The target is the protein annotated as thiol-disulfide isomerase and thioredoxin.

Target sequence: MKKLIKFYSNNCSPCKAMAPVVEDVLKDTDIKLEEIAIDSEDGLKKASELGIRAVPTFIFTVDGLAKGIKSGVMTRDELSKFVGL

Starting minibinder: SNLSPEEQEARQEKIVFRASTVIQQMRNAIEDAPEELKAKVKKLGELLSKLEKKKAMEAVDLAEELVEMLEKSKGGQQYAEQVKQMIDAIKN

Structure prediction before any mutation:
């Protein structure tokens, strides 16, 4: 199972800017999107355990194995390459 | 340990996800490092993707070697402690 994990916060303009890019790249793919808000206690703990200090941060996984991690915004082409398209 | 088979599988999945994430962070941080270090990090990632008993021991041996290299490298020192924690998780 392929999954894109996005760590974000609700007061993060770059995170909001990425939402339509993520939607468009993942459209018609078998890649599942998981969004984790660091505004929540659980989301902050998950980010902290992984050493994530900035949002947005993306992790791409295949069968539970991280294949890449990237902080910051990505262009459509960068995100497509990041998730192996 | 005293975990059920389901609990042990879930624990192993969490360890694999965390360890593979640390490996990806290390790869980003050591992009300009010597090829020997980059190759060992890549090999560690391959061993962890097949978290079998035999492969886990090979991964521990490699990870212990990487701790020394990471402690001496610029940009890698912060990951040495995370690799030590990963080793402990695999052994226990």
């Amino acid at each position: 199972m392929k999954k894109l994990i996005k760590f974000y916060s609700n007061n993060c303009s770059p995170c909001k800017a990425m939402a339509p890019v993520v939607e468009d790249v993942l459209k018609d793919t078998d890649i599942k999107l998981e969004e984790i808000a660091i505004d929540s206690e659980d989301g902050l703990k998950k980010a902290s355990e992984l050493g994530i200090r900035a949002v947005p941060t993306f992790i791409f996984t295949v069968d539970g194995l991280a294949k890449g991690i990237k902080s910051g915004v990505m262009t459509r082409d960068e995100l497509s390459k990041f998730v192996g398209l | 340990s005293n975990l059920s088979p389901e609990e042990q599988e879930a624990r192993q999945e969490k360890i694999v996800f965390r360890a593979s994430t640390v490996i990806q962070q290390m790869r980003n941080a050591i992009e300009d490092a010597p090829e020997e270090l980059k190759a060992k990090v890549k090999k560690l990632g391959e061993l962890l993707s097949k978290l079998e008993k035999k492969k886990a021991m090979e991964a521990v041996d490699l990870a212990e070697e990487l701790v020394e290299m990471l402690e001496k490298s610029k940009g890698g020192q912060q990951y040495a402690e995370q690799v030590k924690q990963m080793i402990d998780a695999i052994k226990n």

All structures here are computed, and each effect on binding reflects a model's assessment of the interface rather than a measurement.

## Variant 1

T21V/M57A/G75K improves predicted binding over the starting design and becomes the incumbent. On binder helix 1, T21 rests against target L50, while valine reaches target I59 as well. Trading a hydroxyl for a methyl group plausibly suits these hydrophobic neighbours. Binder R18 also gains a salt bridge to target E49, and binder V16 loses its packing on target L65. Positions 57 (helix 3) and 75 (a loop) make no lasting target contact, so T21V is the likeliest contributor, though it is not tested alone.

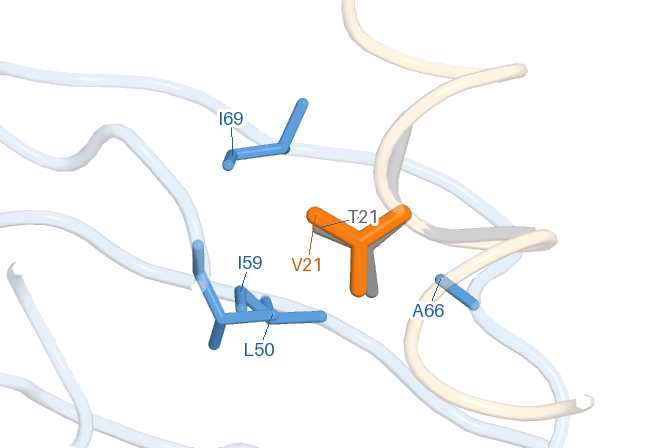
T21V beside target L50, I59, A66 and I69, with the old side chain gray, the new one orange and target residues blue. Each close-up shows one of several predicted models, with close polar atoms joined by dashes; the discussion ignores those that don't recur across predictions.

## Variant 2

K14H/S20I/N28Q, all on helix 1, comes out far behind in the prediction. The variant cannot be placed reliably on the target, so only the old contacts offer clues. Binder S20 sits against target L65 and A66 and hydrogen-bonds to the A66 backbone, binder N28 bonds to the backbone of target I69, and binder K14 merely grazes target E49. Isoleucine adds bulk and removes the serine hydroxyl, making S20I a reasonable suspect.

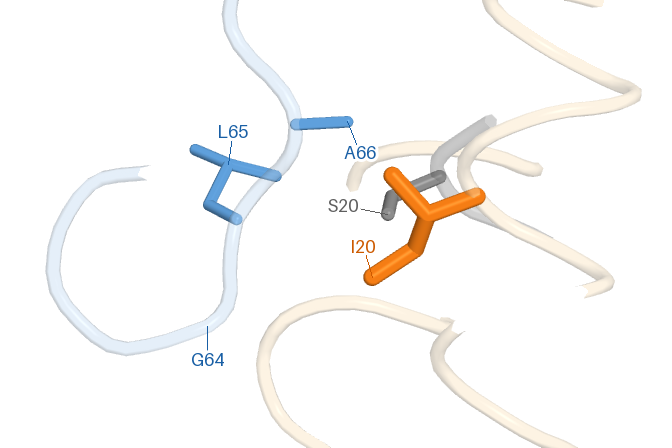
S20I beside target G64, L65 and A66.

## Variant 3

F17W/S20M brings a large predicted loss, again without a trustworthy bound structure. In the incumbent, the F17 ring on helix 1 nestles against target I5, L50 and T61. Tryptophan may be too large for that patch, and methionine cannot reproduce serine's hydrogen bond to target A66. Either or both could be responsible.

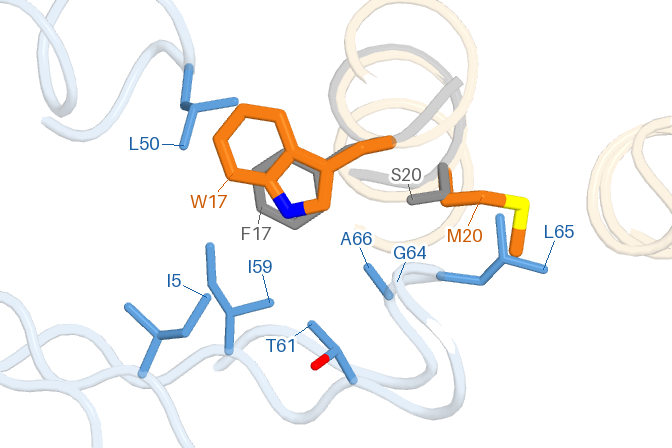
F17W/S20M laid onto the incumbent's pose, near target I5, L50, T61, L65 and A66.

## Variant 4

With E81D/Q82R on helix 4, predicted binding is improved, and both substitutions are kept. Binder Q82 has no stable partner on the target, but the longer arginine hydrogen-bonds to the backbone of target L50. Position 81 stays out of contact either way. The gain probably comes from giving helix 4 its own hold on a residue that helix 1 already engages.

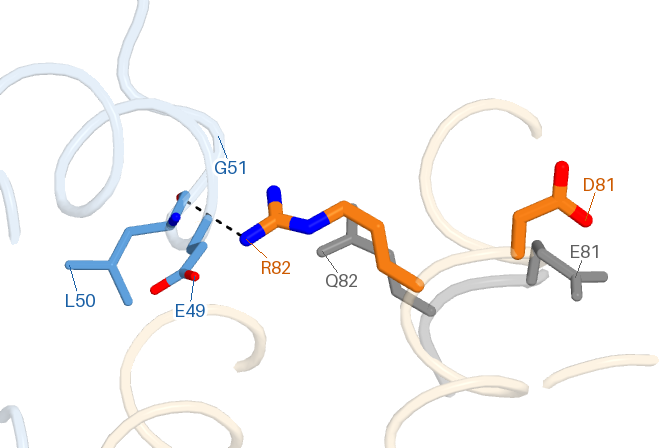
E81D/Q82R with target E49, L50 and G51.

## Variant 5

F17L/Q25M/R82Q reduces predicted binding. Leucine at binder position 17 keeps target L50 but no longer reaches I5 or T61. Further along helix 1, M25 lies against target G51 and I69 but lacks glutamine's hydrogen bond to the L50 backbone, and reverting R82 removes the bond from helix 4 too. New contacts, from binder V16 to target L65 and binder R18 to the target E49 backbone, apparently fail to compensate.

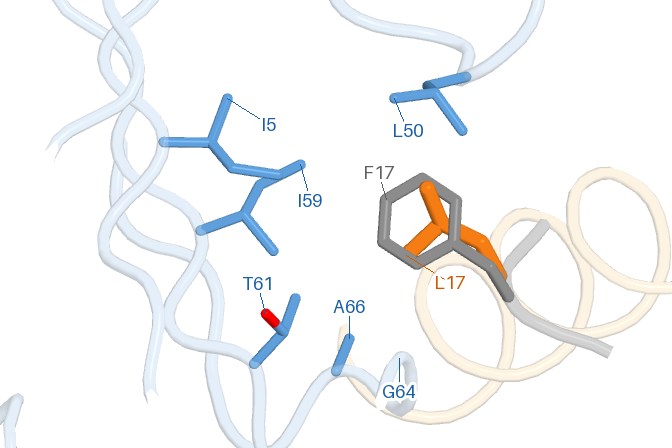
F17L among target I5, L50, I59 and T61.

## Variant 6

F17M/V21I/Q78L falls far behind the incumbent in the prediction. Binder M17 touches target G64 instead of the I5, L50 and T61 patch, suggesting that a flexible chain is a poor stand-in for the flat ring. Binder I21 retains target L50 and I59 and adds A66, although extra contact need not mean a better fit. Position 78 on helix 4 has no steady partner before or after.

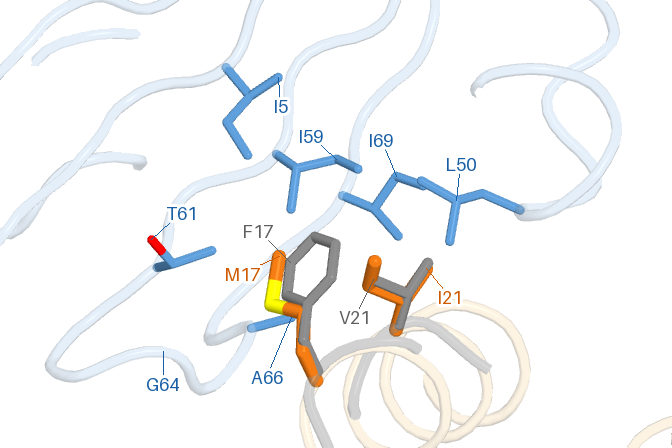
F17M/V21I with target I5, L50, I59, T61, G64 and A66.

## Variant 7

R18K/Q24F leaves predicted binding essentially unchanged, so the incumbent stays. On helix 1, K18 leans on target L50 as arginine does and forms a salt bridge to E49, which R18 lacks in this incumbent's model. Binder F24 still covers target K67, G68 and I69 but gives up glutamine's packing and backbone hydrogen bond at A66.

Elsewhere, binder V21 shifts from target I59 to I69, binder N28 loses its bond to target I69, and binder R82 adds packing on target L50. The gains and losses may simply cancel.

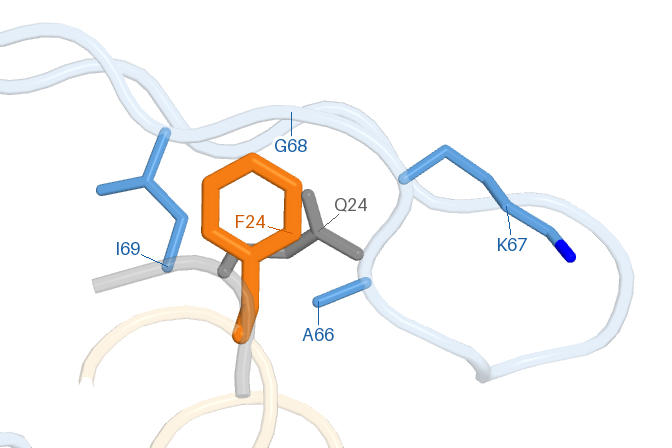
Q24F against target A66, K67, G68 and I69.

## Variant 8

I30L/E36D/S49P/A56S gives a predicted gain and is carried forward whole. On helix 2, binder S49 only brushes target L65, whereas proline settles against it, offering a nonpolar ring to a nonpolar side chain. Binder positions 30, 36 and 56, on helices 1, 2 and 3 respectively, make no persistent target contact. They could affect the binder's own fold, but the contacts cannot tell us.

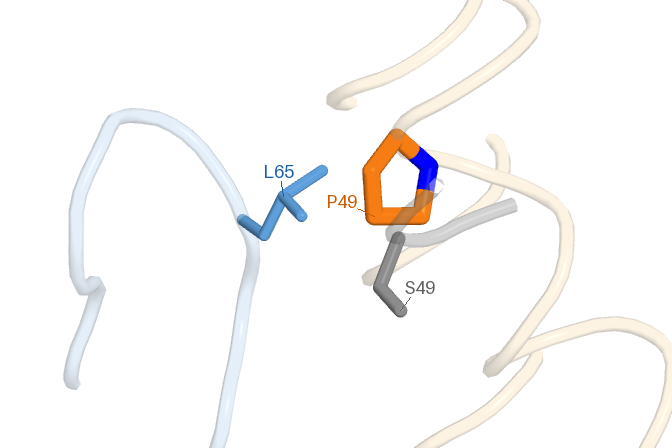
S49P next to target L65.

## Variant 9

Predicted binding is sharply reduced by F17A/R18A/R82N. Binder A17 leaves the hydrophobic patch and only skims target G64. A18 loses the salt bridge that arginine now makes to target E49, along with most of its contact with L50, and binder N82 does not reach the L50 backbone. Shortening these side chains together likely strips away much of the grip around target L50, though their shares cannot be separated.

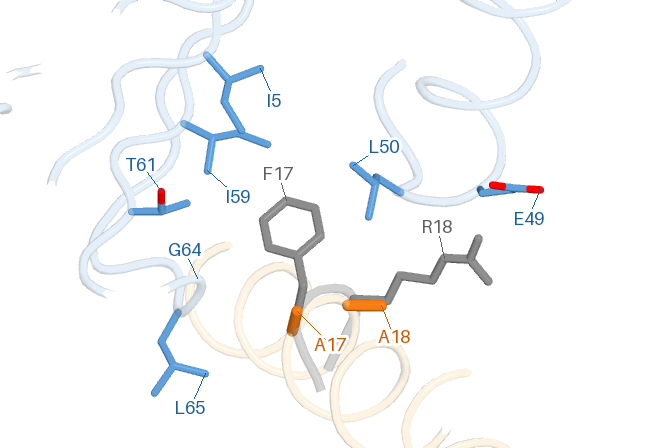
F17A/R18A with target I5, E49, L50, T61 and G64.

## Variant 10

A33S/E52R/K54G comes out ahead in the prediction and takes over as incumbent. On helix 2, binder E52 hardly meets target D63 and L65. Arginine hydrogen-bonds to the D63 backbone and lies along L65, and a positive charge may also sit more comfortably near that aspartate. Binder L48 now contacts target L65 in place of binder P49. Loop positions 33 and 54 remain out of contact, which points to E52R without proving it.

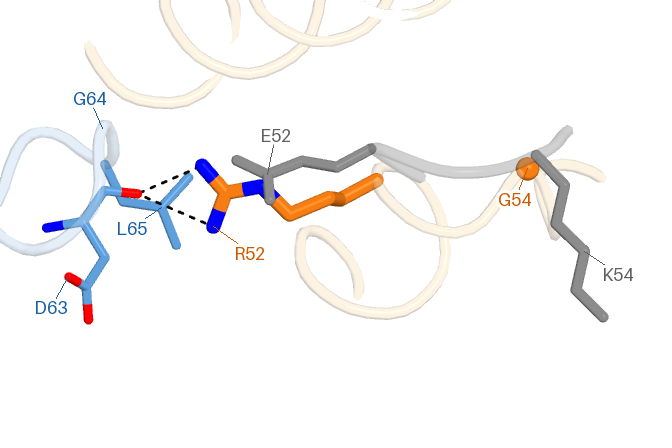
E52R/K54G with target D63, G64 and L65.

## Variant 11

F17Y/R18L/S20F produces a large predicted loss. No dependable binding arrangement emerges, so any explanation rests on the incumbent. Tyrosine would bring a hydroxyl to the largely nonpolar patch around target I5 and L50, leucine cannot pair with target E49, and phenylalanine puts a big ring where serine bonds to target A66. As in variants 2 and 3, a bulky hydrophobic residue at binder position 20 accompanies an uncertain pose.

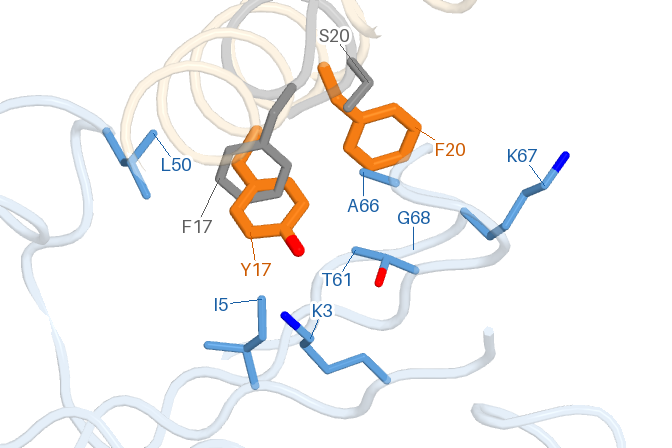
F17Y/S20F with target I5, L50, T61, A66 and K67.

## Variant 12

Q24R/L48Y/R52H lands far behind in the prediction. Binder R24 keeps glutamine's contacts and adds a hydrogen bond to the target K67 backbone, while binder Y48 still meets target L65. H52, however, loses arginine's hold on target D63 and L65. Binder F17 picks up target I59, and binder R18 stops packing against target E49. R52H is the clearest liability, but the contacts do not fully explain so large a drop.

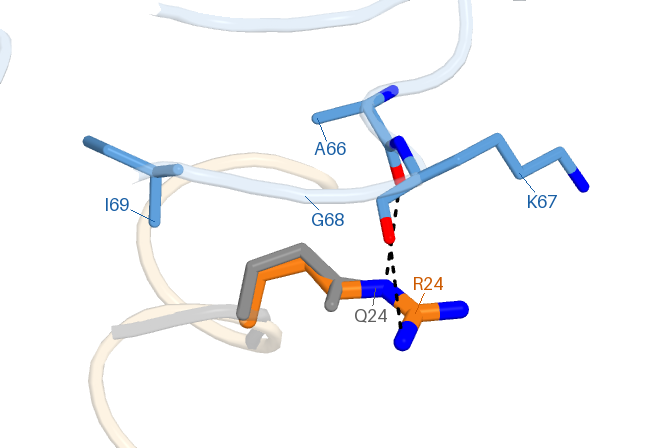
Q24R alongside target A66, K67, G68 and I69.

## Variant 13

For Q25W/R52N/R82W, the result is a predicted loss. W25 preserves glutamine's contacts and adds target G51 and I52, while W82 covers target L50 and G51 without arginine's backbone bond. Binder N52 disengages, binder R18 loses its salt bridge to target E49, and binder P49 replaces L48 against target L65. Added aromatic surface seems not to repay the missing polar interactions.

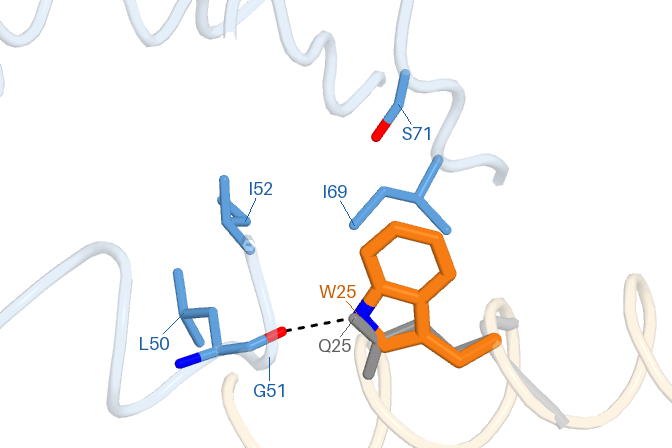
Q25W near target L50, G51, I52 and I69.

## Variant 14

F17L/V21T/R52E/R82Q greatly reduces predicted binding. Binder L17 and T21 retain only target L50, and binder E52 and Q82 have no steady partners. The binder also loses the R18 salt bridge and the Q25 hydrogen bond. Its V16 and P49 move against target L65, and its R18 bonds to the target E49 backbone, but these look like small returns for undoing earlier substitutions and removing the aromatic ring.

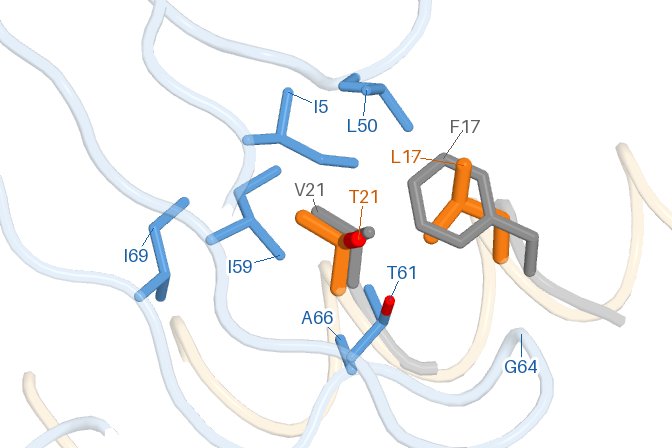
F17L/V21T with target I5, L50, I59 and T61.

## Variant 15

V16A/F17N/R52L trails the incumbent in the prediction. Position 16 on helix 1 only grazes target L65 with either side chain, so it probably matters least. The small, polar N17 makes just glancing contact with target L50 and G64. Binder L52 cannot supply arginine's hydrogen bond to target D63 and scarcely reaches L65, which also loses its contact with binder L48. Hydrophobicity alone appears insufficient at position 52.

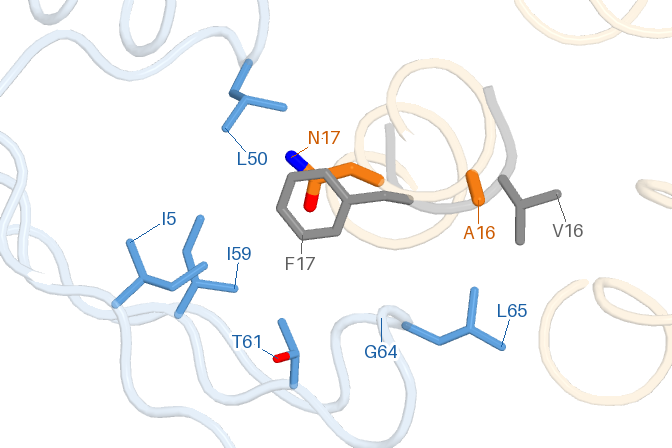
V16A/F17N near target I5, L50, T61, G64 and L65.

## Variant 16

S20D/V21I/R52I is a large predicted loss. Binder D20 keeps the hydrogen bond to target A66 but loses L65, and partly burying a charge there may be costly. Binder I21 adds target I69, while isoleucine at binder position 52 makes no stable contact. The binder's L48 packing and R82 hydrogen bond also disappear. Together, these losses seem to outweigh a new salt bridge from binder K14 to target E49 and contact between binder F17 and target I59.

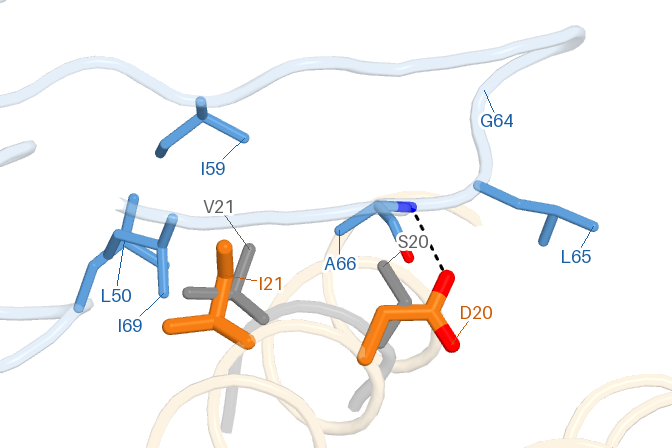
S20D/V21I with target L50, I59, L65, A66 and I69.

## Variant 17

With F17V/R18H/L48V, predicted binding is reduced. Binder V17 leaves the hydrophobic patch and only brushes target G64. H18 stays against target E49 and L50 without a salt bridge, as expected of a shorter, mostly neutral side chain, and binder V48 hardly reaches target L65. Binder K14 and P49 step in at target E49 and L65 respectively, perhaps softening the loss, but nothing replaces the ring.

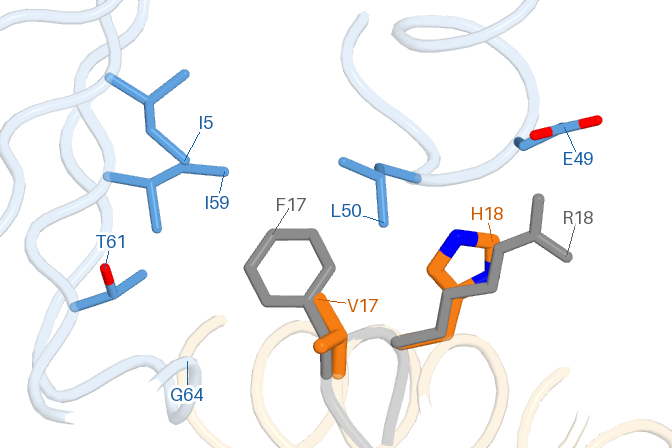
F17V/R18H with target I5, E49, L50, T61 and G64.

## The final design

The best design overall is variant 10, far ahead of the start in the prediction. It carries T21V/I30L/A33S/E36D/S49P/E52R/K54G/A56S/M57A/G75K/E81D/Q82R, and its interface is modelled with confidence.

Final sequence: SNLSPEEQEARQEKIVFRASVVIQQMRNALEDSPEDLKAKVKKLGELLPKLRKGKSAEAVDLAEELVEMLEKSKKGQQYADRVKQMIDAIKN

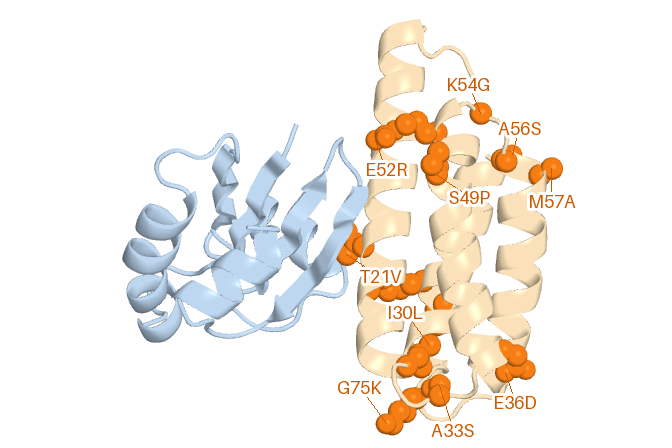
The final complex, with the target pale blue, the binder pale orange and side chains that differ from the start as orange spheres.

## What this target wants

The predictions favor a hydrophobic centre on binder helix 1, with F17 against target I5, L50 and T61, and V21 against target L50 and I59. Every variant replacing F17 falls behind, whether the replacement is aromatic, aliphatic or polar. Since substitutions always come in groups, such preferences remain inferences.

Around that centre, the favored side chains hydrogen-bond to the target's backbone: binder S20 and Q24 to target A66, binder Q25 to target L50, and binder N28 to target I69. Long arginines extend this pattern from other helices, R52 to target D63 and R82 to target L50. Binder L48 covers target L65, and binder R18 offers a positive charge to target E49. There is some latitude at positions 18 and 24, where lysine and phenylalanine together leave predicted binding about the same.

The predictions argue against replacing F17, putting bulk or a negative charge at position 20, using threonine or isoleucine at 21, removing the positive charge at 18, or giving up the arginines at 52 and 82.